# Interface mutations in a minibinder against a cupin mannose-6-phosphate isomerase

The starting design was a helical minibinder of 92 residues, modelled with its second and third helices lying against a patch of loops and strands on the target. That target was a mannose-6-phosphate isomerase of the cupin superfamily from Chloroflexota, possibly a single domain of the protein.

Target sequence: MSAYEESKIISKPWGQEQILVLGDRYVIKILTIFAGQGTSVQYHAYKDESVSLLSGEGTVLIYEDINVEPERIKLSHNNWVRLVPGRIHRMESNSGCQILEVSTPELDDVIRLVDPYSR

Starting binder sequence: SIIEEIKKIAAALMKLAKKVGMKQIYKHAENIVEKLEKNEDDIDYEPILRVLINHIDVVKKLLKKKGGGGEEEEEEAEELKKKLKKLLKEVQ

Co-folded model of the target and the binder:
Amino acid sequence: MSAYEESKIISKPWGQEQILVLGDRYVIKILTIFAGQGTSVQYHAYKDESVSLLSGEGTVLIYEDINVEPERIKLSHNNWVRLVPGRIHRMESNSGCQILEVSTPELDDVIRLVDPYSR
Amino acid sequence: SIIEEIKKIAAALMKLAKKVGMKQIYKHAENIVEKLEKNEDDIDYEPILRVLINHIDVVKKLLKKKGGGGEEEEEEAEELKKKLKKLLKEVQ
């Protein structure tokens, strides 16, 4: 296997994902969230991930219960927010951002509770 | 045992998830049963319980949206959630 990996870009309704590393033990992505956009309110069944701000302005919303107001965590370059399996979250940006995501390698295990794009 | 309780709840959740067409929830619950049947020593139950609780909330919401005929399953889902919350409190 080559030491070099080509990145892959996946379009999303709110922006895009760029997969930088797709390994057997971890995955590294850059999430681009367009101005005024955000992900669904969601959790993962298996994936354990952490996110931090790479550029721009972004906020992670953490829900202990979908019926309760979320905790709002303004991202910064050196603050990492851990999104363990089952932690209900949303990421959003008013002016646009890029978010660095490091995770375990599970793909497509997102469960959406509120999807503003009706997916 | 906590293992047997979680396995029973996950199996009941599989039936509810199948009814509402939530394949990802069905598959995850099935994998939890299989994992617990292996009886490994260092299982961290807290994340498993948190995920199963959230699965029940999703399934319960979908059961409510179908209207009529789902009331018994909604009650079952609520009972499963109460059991999971009790277990979560015990392992924290």

All structures and outcomes described here were computed, and none was measured.

On binder helix 2, Gln24 hydrogen-bonded to the backbone of target Asp108 and Val110, His28 rested against target Ala45 and Tyr46, and Asn31 hydrogen-bonded to the same tyrosine. On helix 3, Arg50 formed a salt bridge with target Glu64, and Val51 covered target Ala45, Pro85 and Gly86. Binder Asn54, His55 and Val58 gathered around target Tyr43. Each mutant was built on the best design so far, called the current lead, and compared with it.

## Q24F, K27R and V51M

The combination of Q24F, K27R and V51M was predicted to impair binding severely. The mutant could not be placed reliably on the target, so its contacts were unknown. Phenylalanine cannot make the side-chain hydrogen bonds of binder Gln24, and methionine may have been too long for the site of binder Val51, whereas binder Lys27 had only grazed target Tyr46. These effects could not be separated, and the starting design remained the lead.

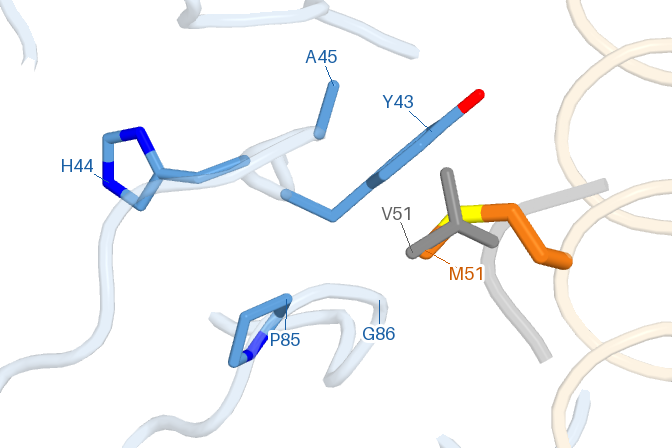
Binder mutation V51M, with the old side chain in gray, the new one in orange, and target residues including Ala45, Pro85 and Gly86 in blue. Each close-up shows one of several predicted models, with close polar atoms joined by dashes; a bond that most other predictions lack is treated as absent in the text.

## N54V, K61I and K65E

With N54V, K61I and K65E, the modelled interaction became much stronger. Binder Asn54 had hydrogen-bonded to target Tyr43 and Gly86; valine lost those bonds but lay against both residues and target Ile88. Binder position 61 exchanged a slight contact with target Leu113 for one with Ile66, and position 65 had no lasting contact before or after. Elsewhere, binder Gln24 settled against target Ile111, and binder His55 lost its backbone hydrogen bond to target Tyr43.

A nonpolar side chain plausibly suited the aromatic and aliphatic surface facing position 54, although no single mutation could be credited. All three were carried forward.

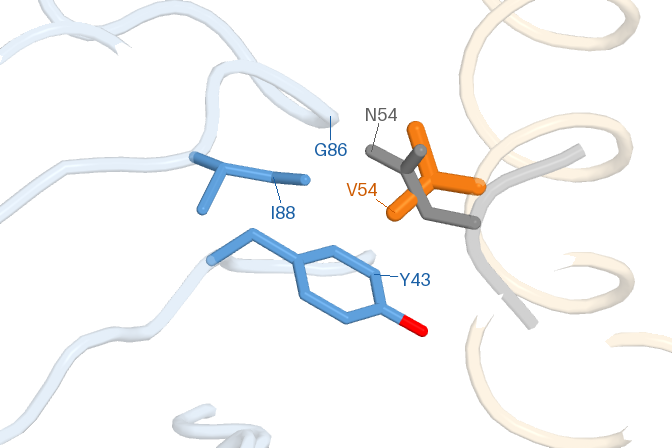
Binder mutation N54V beside target Tyr43, Gly86 and Ile88.

## V54E

V54E was predicted to destabilize the complex greatly and was discarded. Valine had fitted against target Tyr43, Gly86 and Ile88, while the glutamate mutant had no dependable binding mode. Burying a carboxylate strips away its water, a cost that this largely nonpolar site probably could not repay.

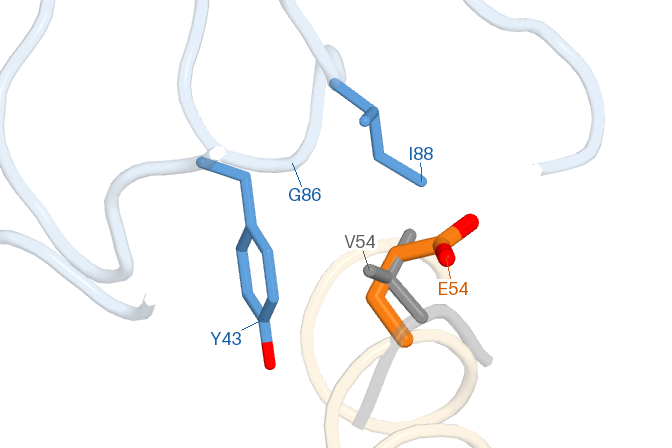
Binder mutation V54E with target Tyr43, Gly86 and Ile88.

## I25K

The I25K mutant was far inferior to the current lead by the score. Binder Ile25 had made only glancing contact with target Tyr43 and Ile111, yet its replacement left the binder's placement uncertain. Lysine may have brought charge too near these hydrophobic residues, or disturbed the packing of the binder's own helices.

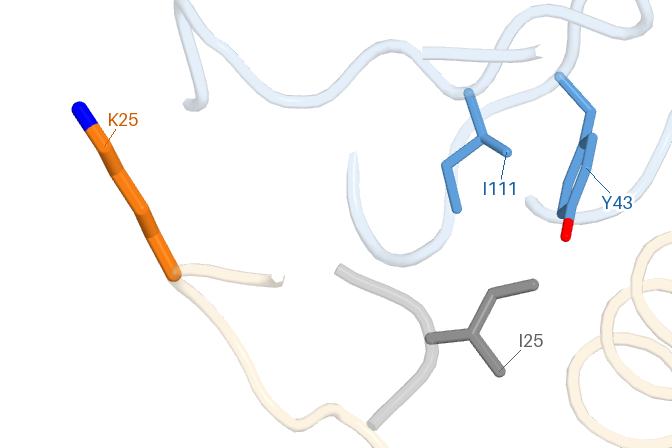
The I25K mutant laid onto the earlier design's pose, near target Tyr43 and Ile111.

## V54H and E65A

Together, V54H and E65A made the modelled interaction much weaker, and neither was kept. Binder His54 retained the contacts with target Tyr43, Gly86 and Ile88 and added a hydrogen bond to the Gly86 backbone. Binder position 65 still had no stable partner. The contacts thus did not explain the loss, though a larger, more polar ring may have been costly to bury.

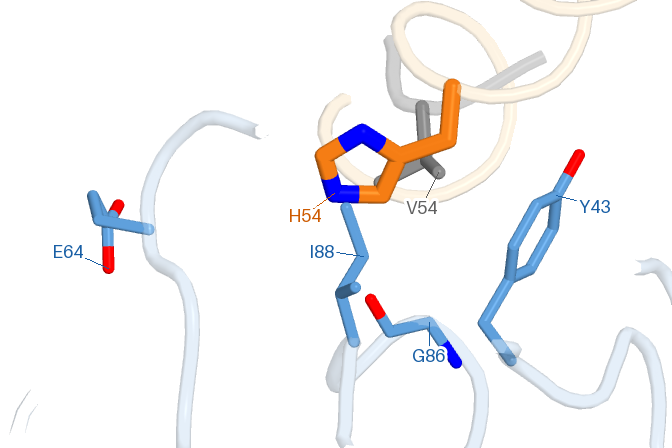
Binder mutation V54H among target Tyr43, Glu64, Gly86 and Ile88.

## L62V

L62V was predicted to impair binding, leaving the lead unchanged. Neither side chain contacted the target consistently, so the interface offered no explanation. Valine is smaller than leucine and less favorable in helices, and it may have supported binder helix 3 less well.

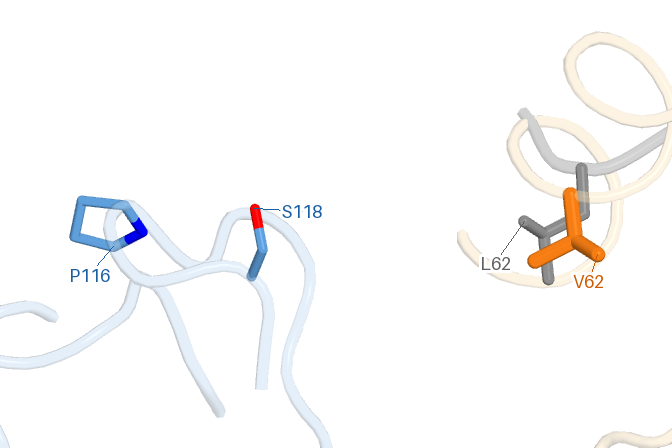
Binder mutation L62V, shown with target Pro116 and Ser118.

## Q24L, I25L and V54A

The mutant carrying Q24L, I25L and V54A was about level with the current lead by the score and was not adopted. Binder Leu24 lost the hydrogen bonds to target Asp108 and Val110 and the contact with Ile111, against which binder Leu25 now rested. Binder Ala54 kept all of valine's partners. Binder Arg50 approached target Gly86 and the similarly charged Arg87, and binder His55 recovered its backbone hydrogen bond to target Tyr43. Gains and losses may have cancelled.

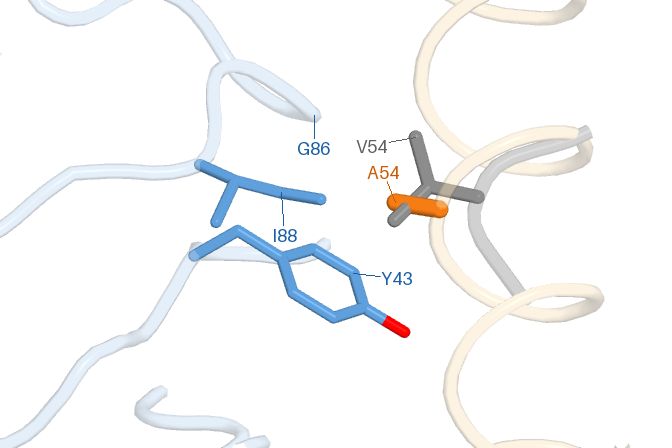
V54A in the triple mutant, facing target Tyr43, Gly86 and Ile88.

## V54A

On its own, V54A was predicted to stabilize the complex, and this mutant became the lead. Alanine still met target Tyr43, Gly86 and Ile88, while binder Arg50 gained contacts with target Val84 and Gly86, and binder Val51 with that same glycine. The smaller side chain probably let helix 3 sit closer to this loop. By comparison, Q24L and I25L as a pair appeared to have offset this benefit in the preceding mutant.

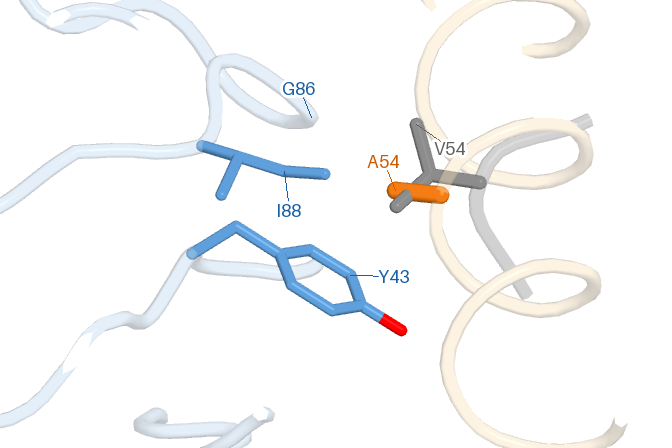
The single binder mutation V54A against target Tyr43, Gly86 and Ile88.

## H28R

The modelled interaction weakened sharply with H28R, which was rejected. Binder His28 had lain against target Ala45 and Tyr46, and no convincing arrangement emerged with arginine. A compact ring presumably fitted this surface better than a long, flexible, charged side chain.

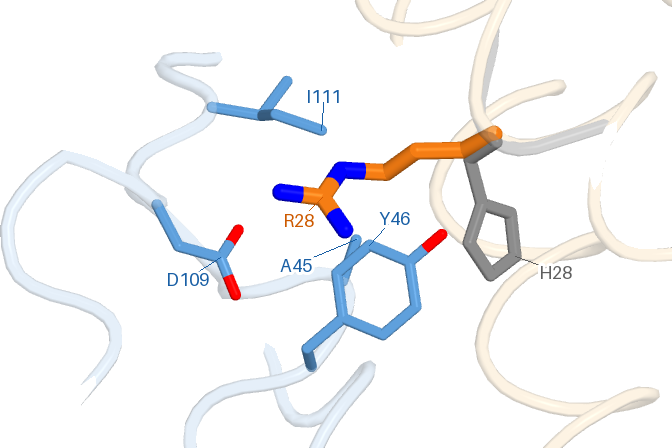
The H28R mutant superimposed on the earlier pose, with target Ala45, Tyr46, Asp109 and Ile111.

## N31I and I61L

Combining N31I with I61L gave a mutant that was inferior by the score, and the lead stood. Binder Asn31 had hydrogen-bonded to target Tyr46, which isoleucine merely brushed. Binder Ile61 lay against target Leu113 in the current lead, and leucine preserved that contact. The lost hydrogen bond was the more visible cause, but neither mutation was tested alone.

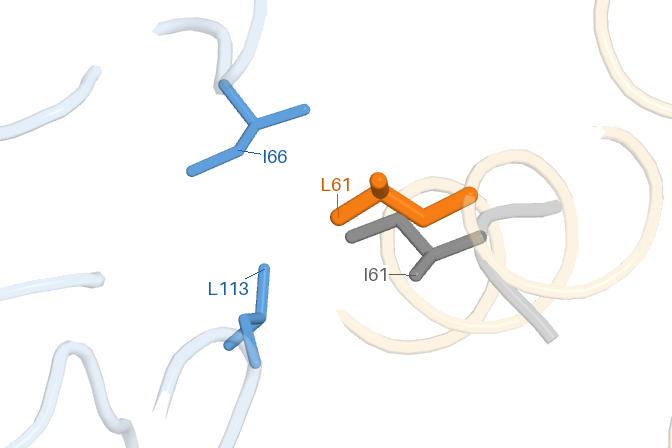
Binder mutation I61L near target Ile66 and Leu113.

## I61V and K81L

I61V and K81L were jointly predicted to destabilize the complex and were dropped. The shorter binder Val61 no longer reached target Leu113 and only skimmed Val114. On binder helix 4, Leu81 could not replace the salt bridge that lysine had made with target Asp65. Either the hydrophobic or the electrostatic loss could have been responsible.

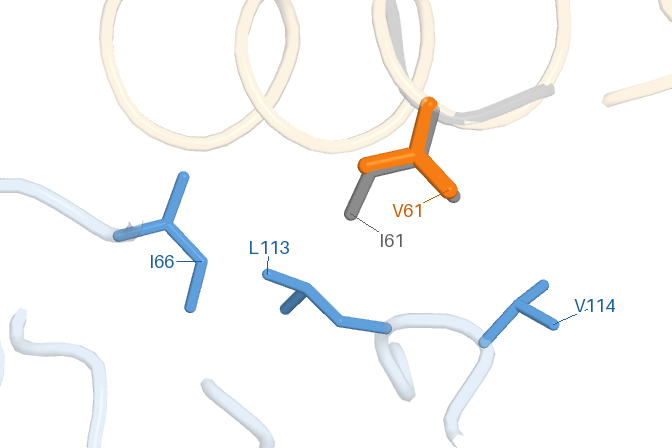
Binder mutation I61V with target Ile66, Leu113 and Val114.

## Q24D and R50Q

Q24D with R50Q was predicted to impair binding greatly, so the lead was retained. Binder Gln24 had hydrogen-bonded to the backbone of target Val110 and leaned on Ile111; the shorter, negatively charged aspartate did neither. Binder Arg50 had rested on target Val84 and Gly86, but glutamine made only marginal contact with that loop. Both positions may have needed more reach.

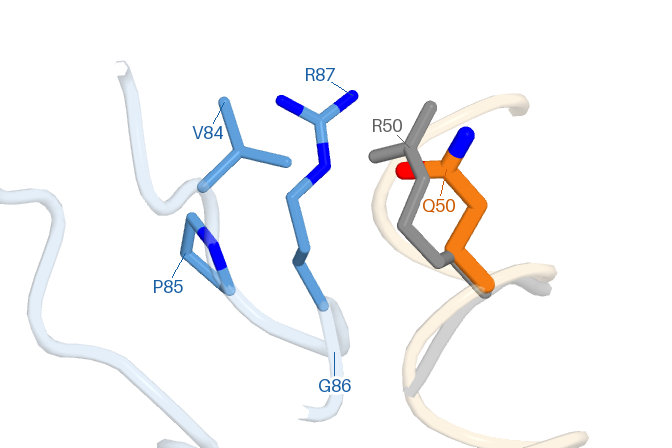
Binder mutation R50Q beside target Val84, Pro85, Gly86 and Arg87.

## Q24K and P47T

Q24K with P47T was predicted to improve binding, and both were carried forward. Binder Lys24 kept glutamine's contacts with target Val110 and Ile111 and also hydrogen-bonded to the Asp108 backbone. Lysine can donate hydrogen bonds to carbonyls while its methylene groups cover a nonpolar neighbor, which seemed to suit this site.

Binder Thr47 met target Pro85, where proline had made no lasting contact, and binder Arg50 gained a hydrogen bond to that residue's backbone. Each mutation added contacts, so their shares of the improvement remained unresolved.

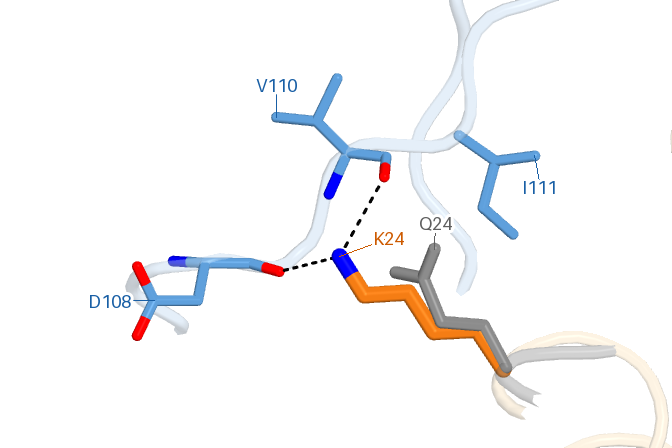
Binder mutation Q24K with target Asp108, Val110 and Ile111.

## R50S and A54Y

By the score, the mutant with R50S and A54Y was far inferior to the current lead. Its position on the target was poorly defined. Serine was probably too short to reproduce the contacts of binder Arg50 with target Val84, Pro85 and Gly86, and tyrosine may have overfilled the space that alanine occupied beside target Tyr43 and Ile88.

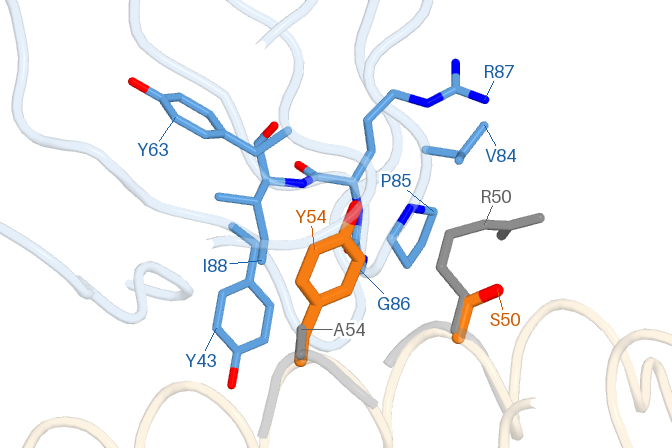
The mutant with A54Y and R50S overlaid on the earlier pose, with target residues including Tyr43, Val84, Gly86 and Ile88.

## K24I, R50T and H55F

K24I, R50T and H55F together weakened the modelled interaction greatly and were not retained. No trustworthy complex was obtained. All three original binder residues had made hydrogen bonds: Lys24 to target Asp108 and Val110, Arg50 to target Pro85, and His55 to target Tyr43. Isoleucine and phenylalanine lack polar side-chain groups and threonine lacks arginine's length, so several anchors were probably lost at once.

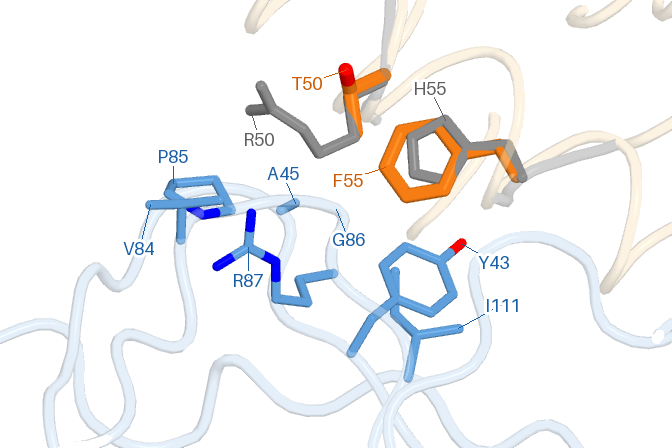
R50T and H55F laid onto the earlier pose, with target residues including Tyr43, Val84, Pro85 and Gly86.

## K24L, R50N and A54W

A large destabilization of the complex was predicted for K24L, R50N and A54W, and the lead was kept. The new contacts could not be determined with confidence. Leucine could not supply the side-chain hydrogen bonds of binder Lys24, and asparagine was much shorter than binder Arg50. Tryptophan plausibly crowded target Tyr43, Gly86 and Ile88, although its effect was not isolated.

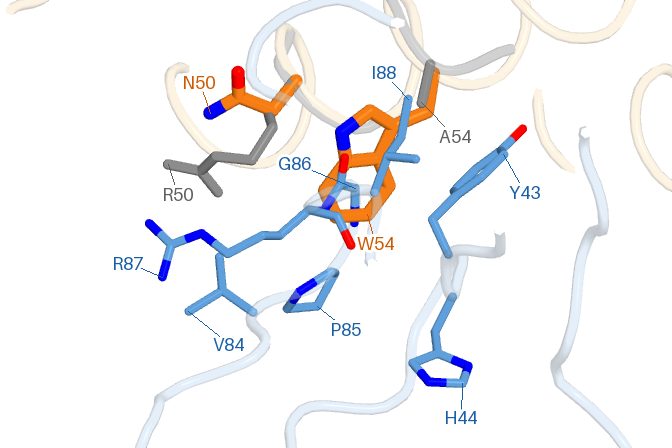
A54W and R50N superimposed on the earlier pose, near target Tyr43, Pro85, Gly86 and Ile88.

## D57L

D57L made the modelled interaction weaker and was set aside. Binder Asp57 had touched target Ile66 while lying near the negative charge of target Asp65. Leucine removed that apparent repulsion and rested on Asp65, and binder Ile61 picked up contact with Ile66. These contacts did not clearly account for the result, though covering a carboxylate with a nonpolar group may have hindered its hydration.

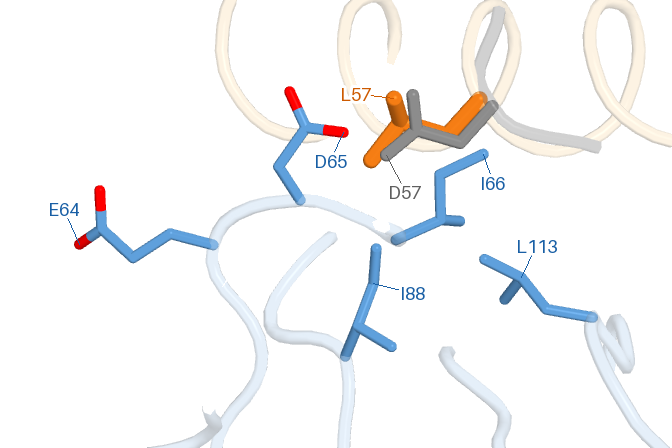
Binder mutation D57L with target residues including Glu64, Asp65 and Ile66.

## T47L, H55W and K85N

Binding was predicted to be severely impaired by T47L, H55W and K85N, which left the binder without a reliable orientation. In the lead, binder Thr47 had met target Pro85, binder His55 had hydrogen-bonded to target Tyr43, and binder Lys85 had formed a salt bridge with target Asp65. Added bulk at the first two positions and lost charge at the third could each have contributed.

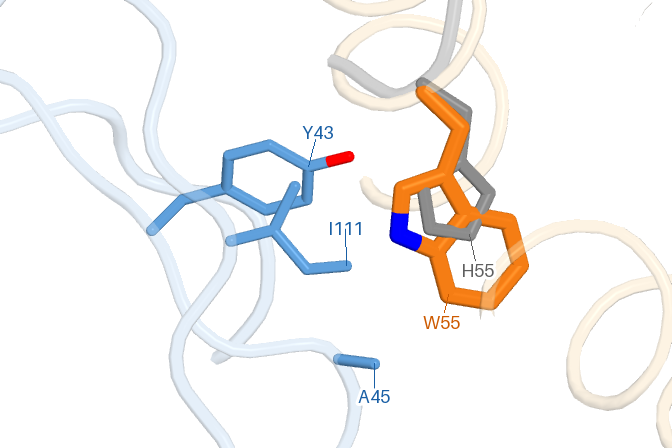
H55W overlaid on the earlier pose, with target Tyr43, Ala45 and Ile111.

## The final design and the target's preferences

The best design overall was the lead produced by Q24K and P47T. It differed from the start by Q24K, P47T, N54A, K61I and K65E, was far superior to it by the score, and had a confidently predicted interface.

Final binder sequence: SIIEEIKKIAAALMKLAKKVGMKKIYKHAENIVEKLEKNEDDIDYETILRVLIAHIDVVKILLKEKGGGGEEEEEEAEELKKKLKKLLKEVQ

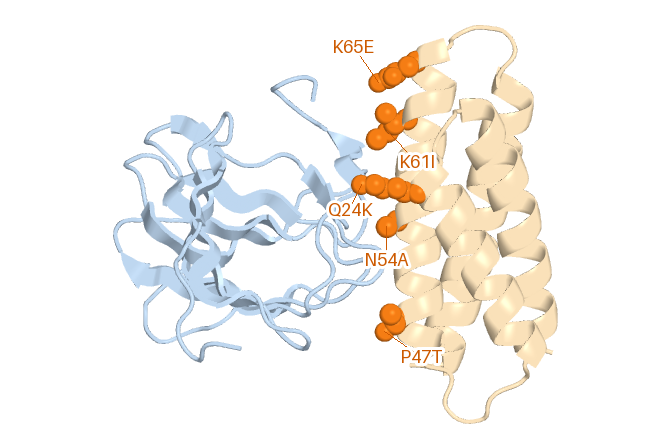
The final complex, with the target in pale blue, the binder in pale orange, and side chains that differ from the start as orange spheres.

The predictions favored a small, nonpolar residue at binder position 54, opposite target Tyr43, Gly86 and Ile88. Single mutations placed alanine above valine and glutamate far below it, and every mutant with a ring there fared poorly, though always alongside other mutations. Around this center, binder Val51, Val58 and Ile61 supplied hydrophobic contact, His55 hydrogen-bonded to target Tyr43, and Thr47 and the long Arg50 held the loop around target Pro85.

On binder helix 2, the models favored a long hydrogen-bond donor at position 24 for the backbone of target Asp108 and Val110, a hydrophobic residue at 25 beside target Ile111, and His28 and Asn31 against target Tyr46. Binder Lys81 and Lys85 complemented the charge of target Asp65.

The predictions argued against lysine at binder position 25, arginine at 28, leucine at 57, valine at 62, and charge or bulk at 54. They also favored preserving binder Asn31, Arg50, His55 and the two helix 4 lysines, although that evidence came only from combined mutations.